# Side-chain replacements in a minibinder against cold shock-like protein CspD

The starting design is a 94-residue minibinder that lays helices 2 and 5 against the strands and adjoining loops of the bacterial cold shock-like protein CspD. All structures and outcomes described here come from computational prediction, and none has been measured.

Target sequence: MATGIVKWFNNAKGYGFVTPDDGEQDVFVHFSAIEMDGYRTLKEGQRVEFEVEHGPKGLHAQNLHAAASAS

Starting design: GLSEKDILKAVVKDLMNRIAKKLLGKSDYSNSSDVSKIGGYMKKNPDKTVAMVKKRYKDSKDVRKIADSLSDKQFFDKIMDAAGDVMVDFLESN

Predicted complex (target, then binder):
């Protein structure tokens, strides 16, 4: 499980990238990897948690969800 | 005839290669890091993105038909929509 922030995301088409807190490479996010009730949009700067998969062209996110704010 | 989607995907493939050369010094994009940088540039620079397409394709009847029917913001949204298809296809291909 990795954490990071949304670098950019196109909400109309459901794709973008997140920057991992501890990783060196941006991670591709497709909307199908987003795990949230009634919520499949992301905003630049939003904090997220996700799993990293290695694809042939680079890193892909899976099981991505909003990270809870410190409470 | 090509569909609007097919036209815009071809335009976007060309656009992304041109941005790759401009930003990365590469003849094309080759991995997710390249795509992240190119996509970020396009999203942060909607006016430049539209201008690059309109200038490059000023003599294309197919592209002009699409662009002339839309505001610049609407055209940018269509470019980014097609870009998603191109990027997903590229990054998920084996």
């Amino acid at each position: 499980m990795a954490t990071g922030i949304v670098k950019w995301f196109n909400n109309a088409k459901g794709y973008g990238f997140v920057t991992p807190d501890d990783g060196e490479q941006d991670v591709f996010v497709h909307f199908s990897a987003i795990e949230m009730d009634g919520y499949r949009t992301l905003k630049e700067g939003q904090r997220v948690e996700f799993e990293v998969e290695h694809g042939p062209k680079g890193l892909h996110a899976q099981n991505l969800h909003a990270a809870a704010s410190a409470s | 005839g090509l569909s609007e989607k097919d036209i815009l995907k071809a335009v976007v493939k060309d656009l992304m290669n041109r941005i790759a050369k401009k930003l990365l010094g590469k003849s094309d994009y080759s991995n997710s890091s390249d795509v992240s940088k190119i996509g970020g540039y396009m999203k942060k620079n909607p006016d430049k993105t539209v201008a690059m397409v309109k200038k490059r394709y000023k003599d294309s009847k197919d592209v002009r038909k699409i662009a002339d029917s839309l505001s610049d913001k609407q055209f940018f949204d269509k470019i980014m929509d097609a870009a998603g298809d191109v990027m997903v296809d590229f990054l998920e291909s084996n």

On binder helix 2, Ser32, Val35 and Ser36 gather around target Phe17, and Lys43 rests against target Trp8. On binder helix 5, Met87 meets target Tyr15, Leu91 meets target Phe28, and Asp81 and Asp85 form salt bridges with target Lys13. Binder Phe90 and Ser93 hold target Lys57. Each mutant carries a replacement in the binder and is compared with the working design, the best one up to that point.

(1) Ser32Thr leaves the ranking about the same. Threonine keeps the contacts with target Phe17 and Gly58 and the backbone hydrogen bond with target Lys57. Its side chain also bonds to the Lys57 backbone, but this brings no clear advantage, and Ser32 stays.

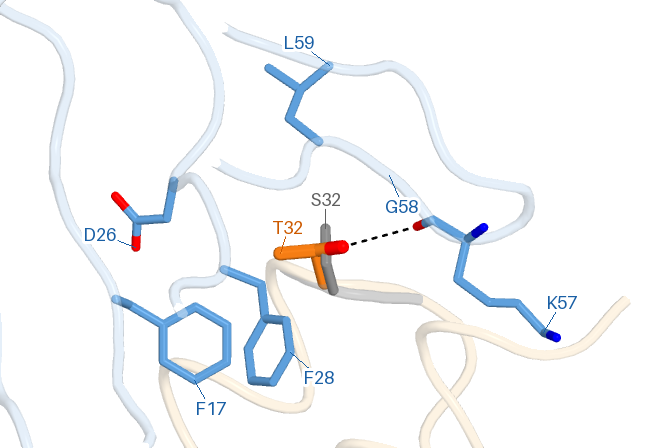
Ser32Thr beside target Phe17, Lys57 and Gly58, with the old side chain in gray, the new one in orange and target residues in blue. Only one of the repeated predictions is pictured each time, with dashes for its possible hydrogen bonds; the text counts only contacts that most of the models share.

(2) Gly40Glu makes no appreciable difference to predicted affinity. Glycine only grazes target Trp8, whereas glutamate reaches target Lys7 and forms a salt bridge. The backbone hydrogen bond from binder Met80 to target Tyr15 is lost, which may offset the gain. The replacement is not kept.

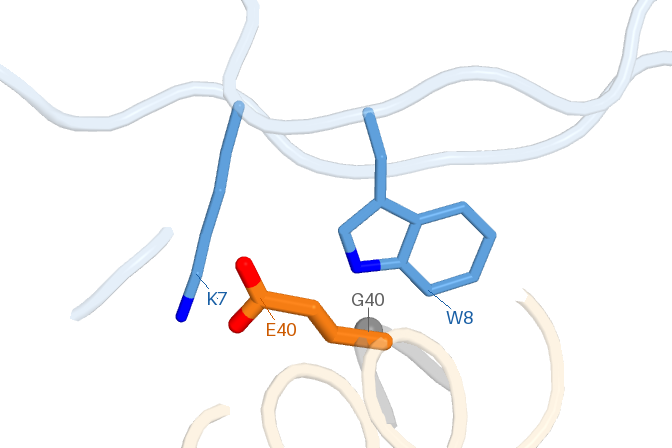
Gly40Glu with target Lys7 and Trp8.

(3) Ser36Asp is expected to hurt binding. Serine hydrogen-bonds to target Lys7 and Asp26, makes a backbone hydrogen bond with target Trp8 and lies against target Phe17. The mutant cannot be placed reliably, but a carboxylate here would probably be repelled by Asp26. Ser36 stays.

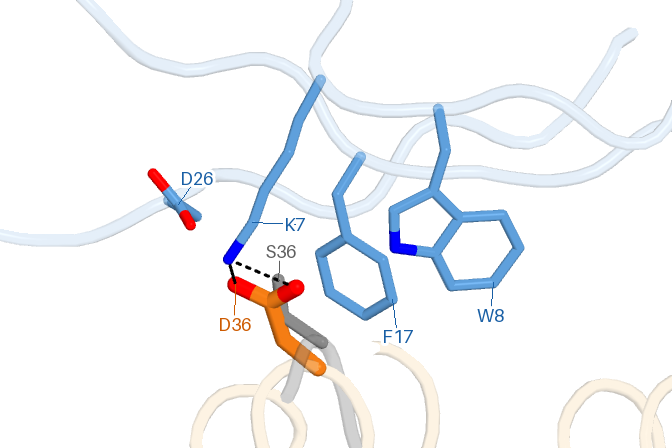
Ser36Asp with target Lys7, Trp8, Phe17 and Asp26.

(4) Leu91Asp ranks far lower and is dropped. Leucine covers target Phe28 and makes a backbone hydrogen bond to target His60. No dependable arrangement emerges for the mutant, plausibly because a short, charged side chain is costly to bury against an aromatic ring.

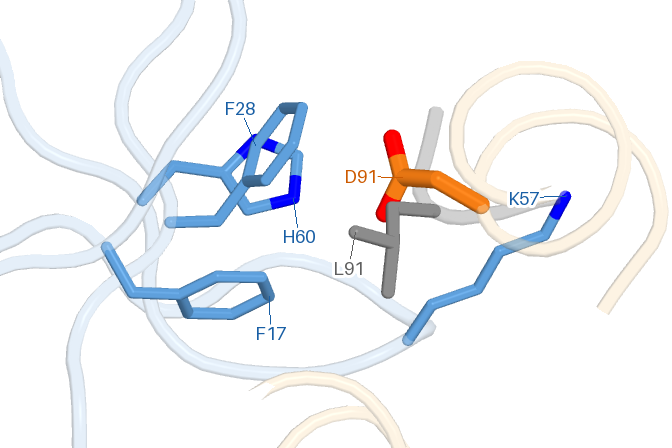
Leu91Asp with target Phe17, Phe28, Lys57 and His60.

(5) With Met87Val, predicted affinity decreases. Methionine lies against target Tyr15, while the position of the mutant is uncertain. Valine may be too short to reach the ring, and its branching close to the backbone is less suited to a helix. Met87 is retained.

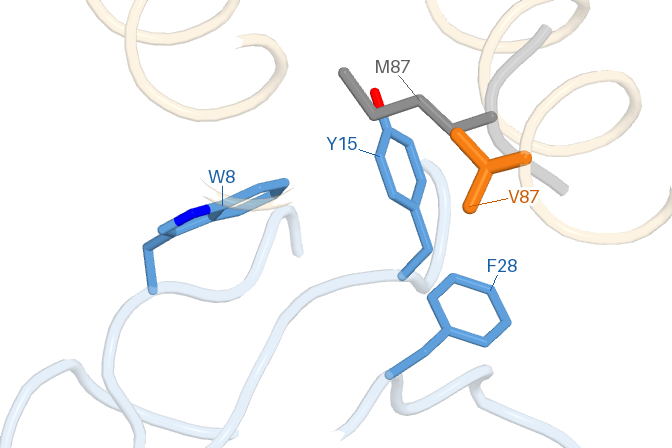
Met87Val with target Trp8, Tyr15 and Phe28.

(6) Leu91Met is predicted to improve binding. Methionine preserves the contact with target Phe28 and the backbone hydrogen bond to target His60, and now also fits against target Lys57, Gly58 and His60. The longer, flexible side chain seems to fill this site more completely while remaining nonpolar. Elsewhere, binder Ser32 gains a hydrogen bond to the target Lys57 backbone, and binder Lys43 reaches target Phe9. Met91 enters the working design.

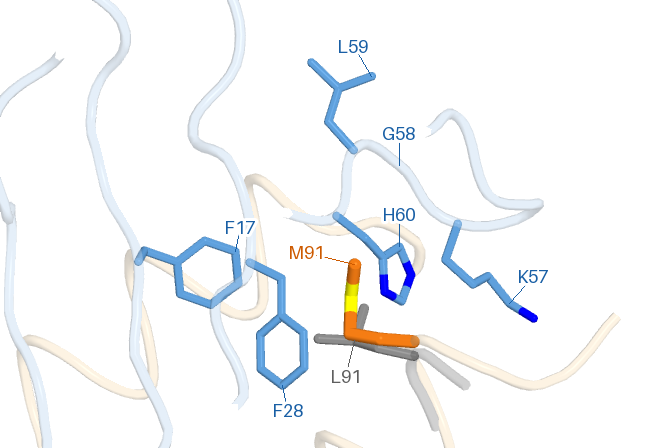
Leu91Met with target Phe28, Lys57, Gly58 and His60.

(7) Ala83Arg makes the modelled interaction much weaker. Alanine lies just within reach of target Tyr15, and the mutant has no reliable placement. There is probably too little room for a long, charged side chain beside that ring, and Ala83 stays.

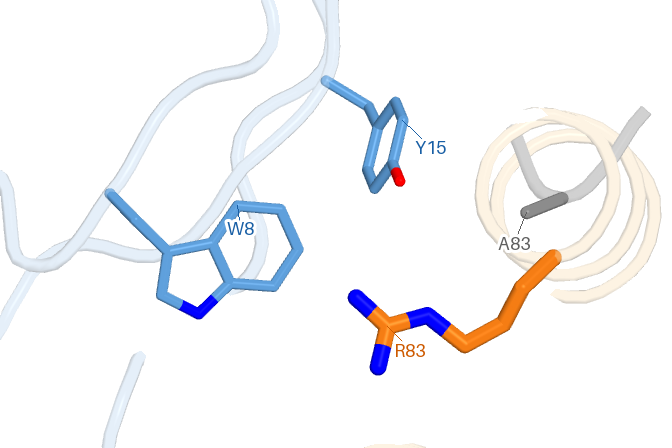
Ala83Arg with target Trp8 and Tyr15.

(8) Asp28Ser ranks about level with the working design and is not adopted. Neither residue makes a consistent contact with the target from this binder loop. Binder Lys43 loses its contact with target Phe9, apparently at little cost.

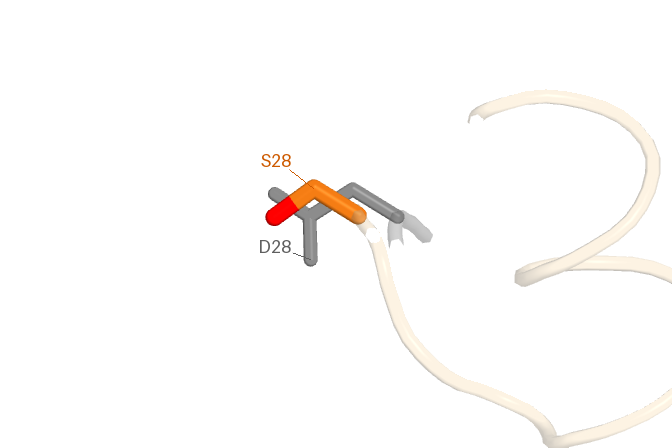
Asp28Ser, with no target residue near enough to be drawn.

(9) Gly39Met is predicted to impair binding. Where glycine only brushes target Trp8, methionine presses against target Trp8 and Tyr15, and binder Met87 gains contact with target Phe17. However, binder Ser36 loses its backbone hydrogen bond with Trp8, the binder Ser32 side chain releases the target Lys57 backbone, and binder Lys43 leaves target Phe9. The added bulk may push helix 2 out of position. Gly39 is retained.

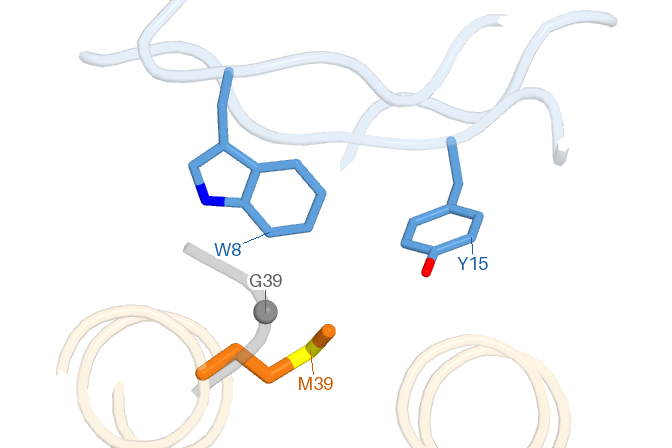
Gly39Met with target Trp8 and Tyr15.

(10) Ser36Asp, now in the design carrying Met91, ranks far lower and is discarded. As in mutant 3, the complex cannot be modelled with confidence. The likely cause is again the exchange of a hydroxyl that bonds to target Lys7 and Asp26 for a charge that repels Asp26.

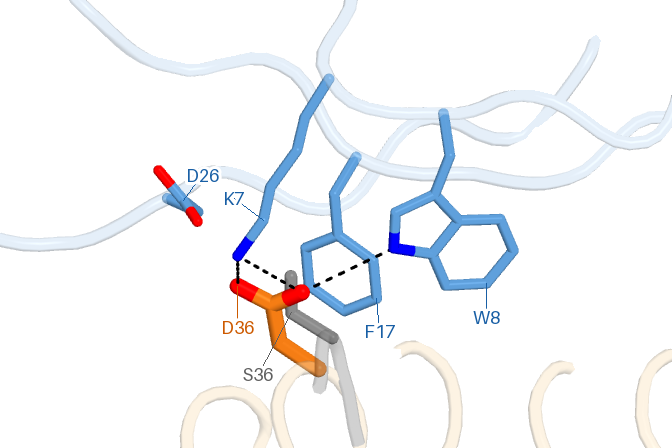
Ser36Asp beside target Lys7, Trp8, Phe17 and Asp26.

(11) With Ser36Leu, predicted affinity decreases sharply. This mutant also lacks a trustworthy placement. Leucine is uncharged, so repulsion cannot be the whole explanation at this position. Both leucine and aspartate are larger than serine and lack its hydroxyl, which suggests that the site by target Lys7 and Asp26 needs a small group able to donate and accept hydrogen bonds. Ser36 stays.

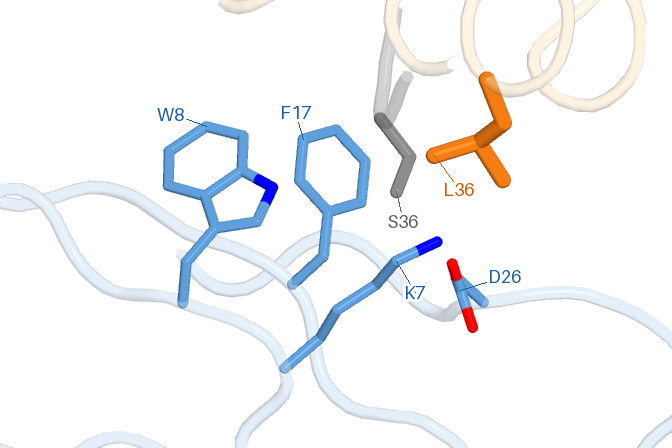
Ser36Leu with target Lys7, Trp8, Phe17 and Asp26.

(12) Val35Leu makes the modelled interaction stronger. Both residues rest on target Phe17, and the differences appear around them. Binder Ser32 gains hydrogen bonds to the backbone of target Asp26 and Leu59, giving up its side-chain bond to the target Lys57 backbone, and binder Ser33 also bonds to the Asp26 backbone. Binder Lys43 leaves target Phe9, and binder Met91 loses its backbone hydrogen bond to target His60. On balance, leucine may seat helix 2 more favorably, and it is carried forward.

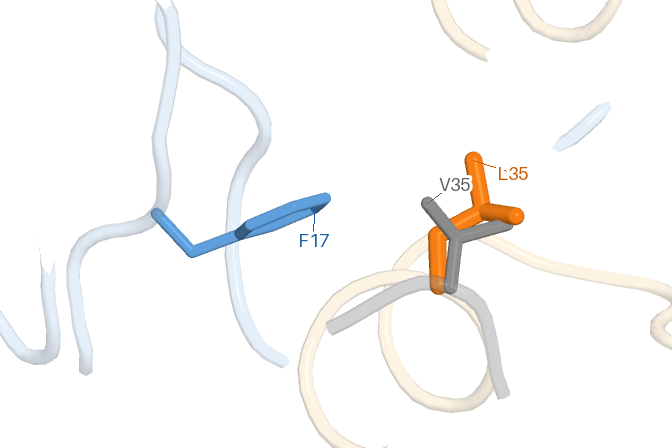
Val35Leu with target Phe17.

(13) Glu92Asn is expected to help binding. Glutamate has no lasting contact with the target, and asparagine only skims target His60, but neighboring binder Met91 recovers its backbone hydrogen bond to His60. The benefit may therefore be indirect, arising from a small adjustment at the end of helix 5. Asn92 joins Leu35 and Met91 in the working design.

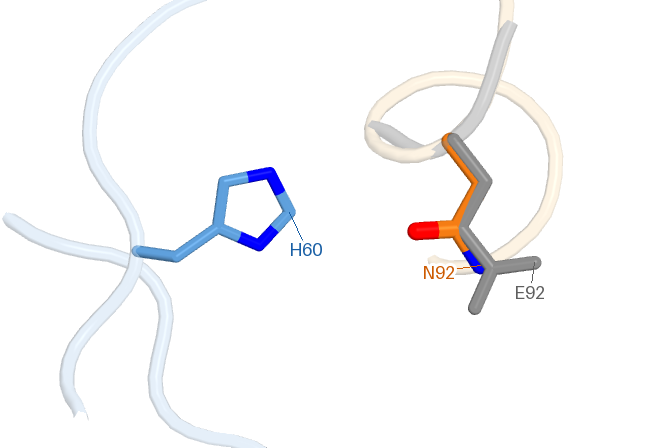
Glu92Asn with target His60.

(14) Ala83Glu is predicted to impair binding severely. Glutamate hydrogen-bonds to target Tyr15, which alanine scarcely reaches, but binder Met80 loses its backbone bond to that tyrosine. Binder Val88 shifts from target Phe28 to His30, and binder Ser33 trades its bond to the target Asp26 backbone for contact with target Gln25. A salt bridge gained between binder Asp81 and target Lys13 does not compensate. Since both charges fare badly here, size or burial of charge is a likelier problem than its sign. Ala83 is kept.

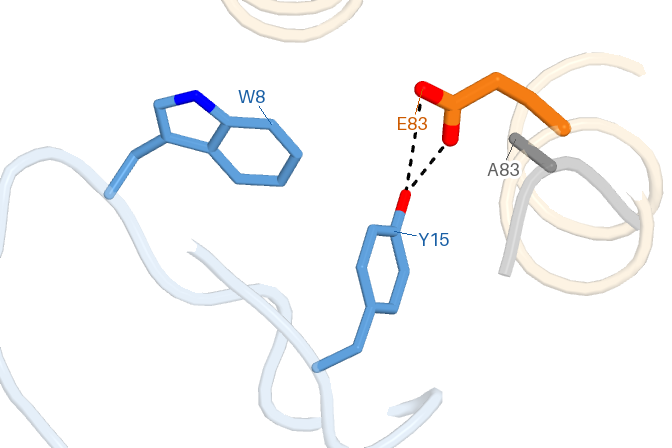
Ala83Glu with target Trp8 and Tyr15.

(15) Ser32Met ranks lower. Methionine adds contacts with target Phe17, Phe28 and Lys57, but cannot reproduce the serine hydrogen bonds to target Gln25 and the backbone of target Asp26 and Leu59. Binder Ser33 also loses its bond to Asp26, binder Met87 moves from target Phe17 to Trp8, and binder Met91 leaves target Gly58. Together with the tolerance of threonine in mutant 1, this suggests that a small hydroxyl side chain is worth more here than extra nonpolar surface. Ser32 remains.

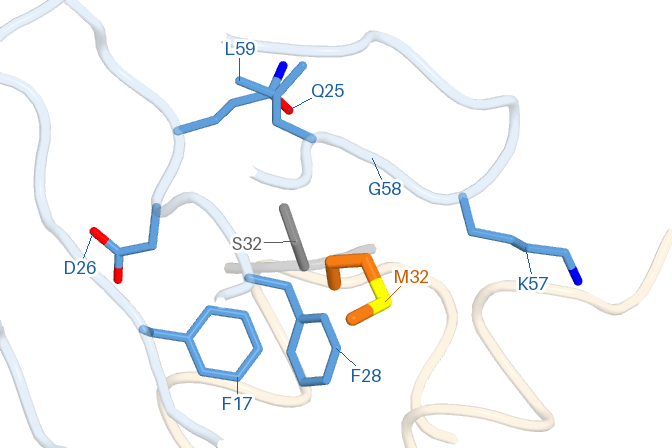
Ser32Met with target Phe17, Gln25, Asp26, Phe28, Lys57, Gly58 and Leu59.

(16) Ser30Asp leaves the modelled interaction essentially unchanged. Either residue makes only glancing contact with target Lys57 from this binder loop, and the new carboxylate forms no salt bridge. The working design is unaltered.

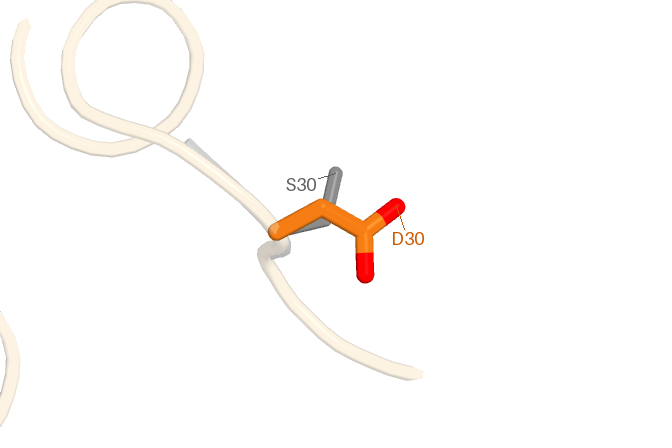
Ser30Asp, with no target residue close enough to appear.

(17) With Gly84Asn, predicted affinity decreases greatly. Glycine lies lightly beside target Lys13 and Tyr15, whereas asparagine contacts both, reaches target Asn10 and hydrogen-bonds to Tyr15. Binder Val88 also gains contact with Tyr15, but binder Met80 loses its backbone bond to it, binder Lys43 leaves target Trp8, and binder Met87 moves from target Phe17 to Trp8. The side chain probably acts as a wedge where helix 5 passes close to the target. Gly84 stays.

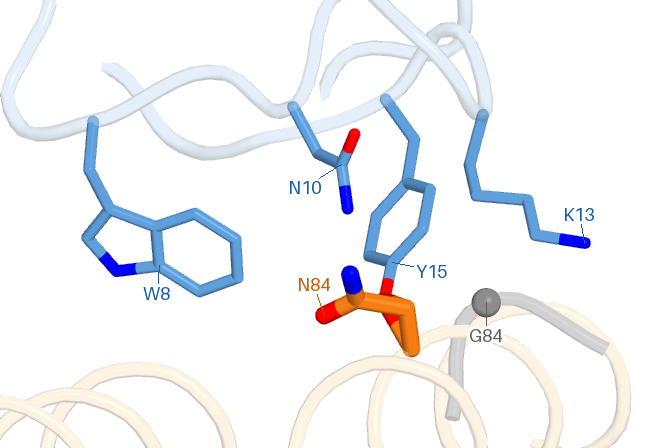
Gly84Asn with target Trp8, Asn10, Lys13 and Tyr15.

(18) Leu35Ile is expected to hurt binding and is not kept. Isoleucine still meets target Phe17, as binder Ser32 now does too, but the hydrogen bonds to the backbone of target Asp26 and Leu59 that arrived with leucine disappear. Isoleucine and valine both branch at the β-carbon and both rank below leucine, so shape seems to matter more here than hydrophobicity alone.

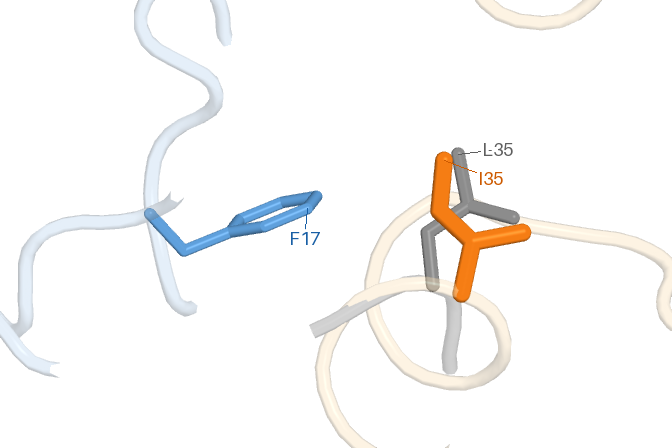
Leu35Ile with target Phe17.

The best design overall is mutant 13, which combines Val35Leu, Leu91Met and Glu92Asn. It ranks far higher than the starting design, and its interface is predicted with confidence.

Final design: GLSEKDILKAVVKDLMNRIAKKLLGKSDYSNSSDLSKIGGYMKKNPDKTVAMVKKRYKDSKDVRKIADSLSDKQFFDKIMDAAGDVMVDFMNSN

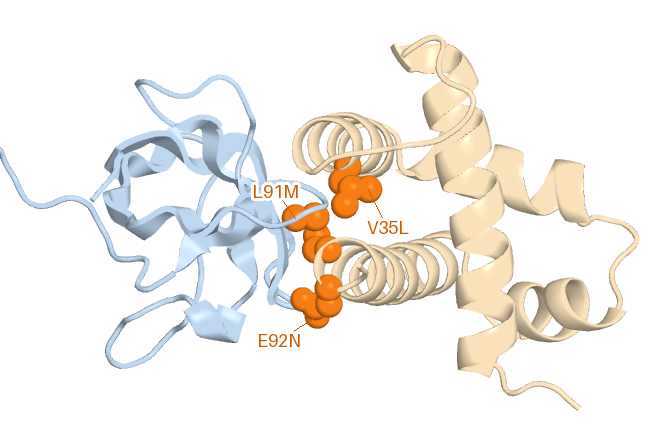
The whole final complex, with the target in pale blue, the binder in pale orange and the side chains that differ from the start as orange spheres.

The predictions favor a binder that covers the exposed aromatic residues of CspD with nonpolar side chains of suitable length and shape. Leucine at binder position 35 suits target Phe17 better than β-branched residues do. Methionine is favored at binder position 87, over target Tyr15 and Phe17, and at position 91, among target Phe28, Lys57, Gly58 and His60. Small hydroxyl side chains at binder positions 32 and 36 supply hydrogen bonds to target Lys7, Gln25, Asp26 and the nearby backbone, while asparagine at position 92 appears to help indirectly. At the rim, binder Asp85 pairs with target Lys13 and the binder's C-terminal residues hold target Lys57, although no mutant tests these rim residues directly.

The predictions disfavor added bulk at binder positions 32, 36, 39, 83 and 84, aspartate at 36 or 91, and the shorter valine at 87. The replacements at binder positions 28, 30 and 40 change little. New contacts are no guarantee of higher predicted affinity on this surface, particularly when they displace existing hydrogen bonds.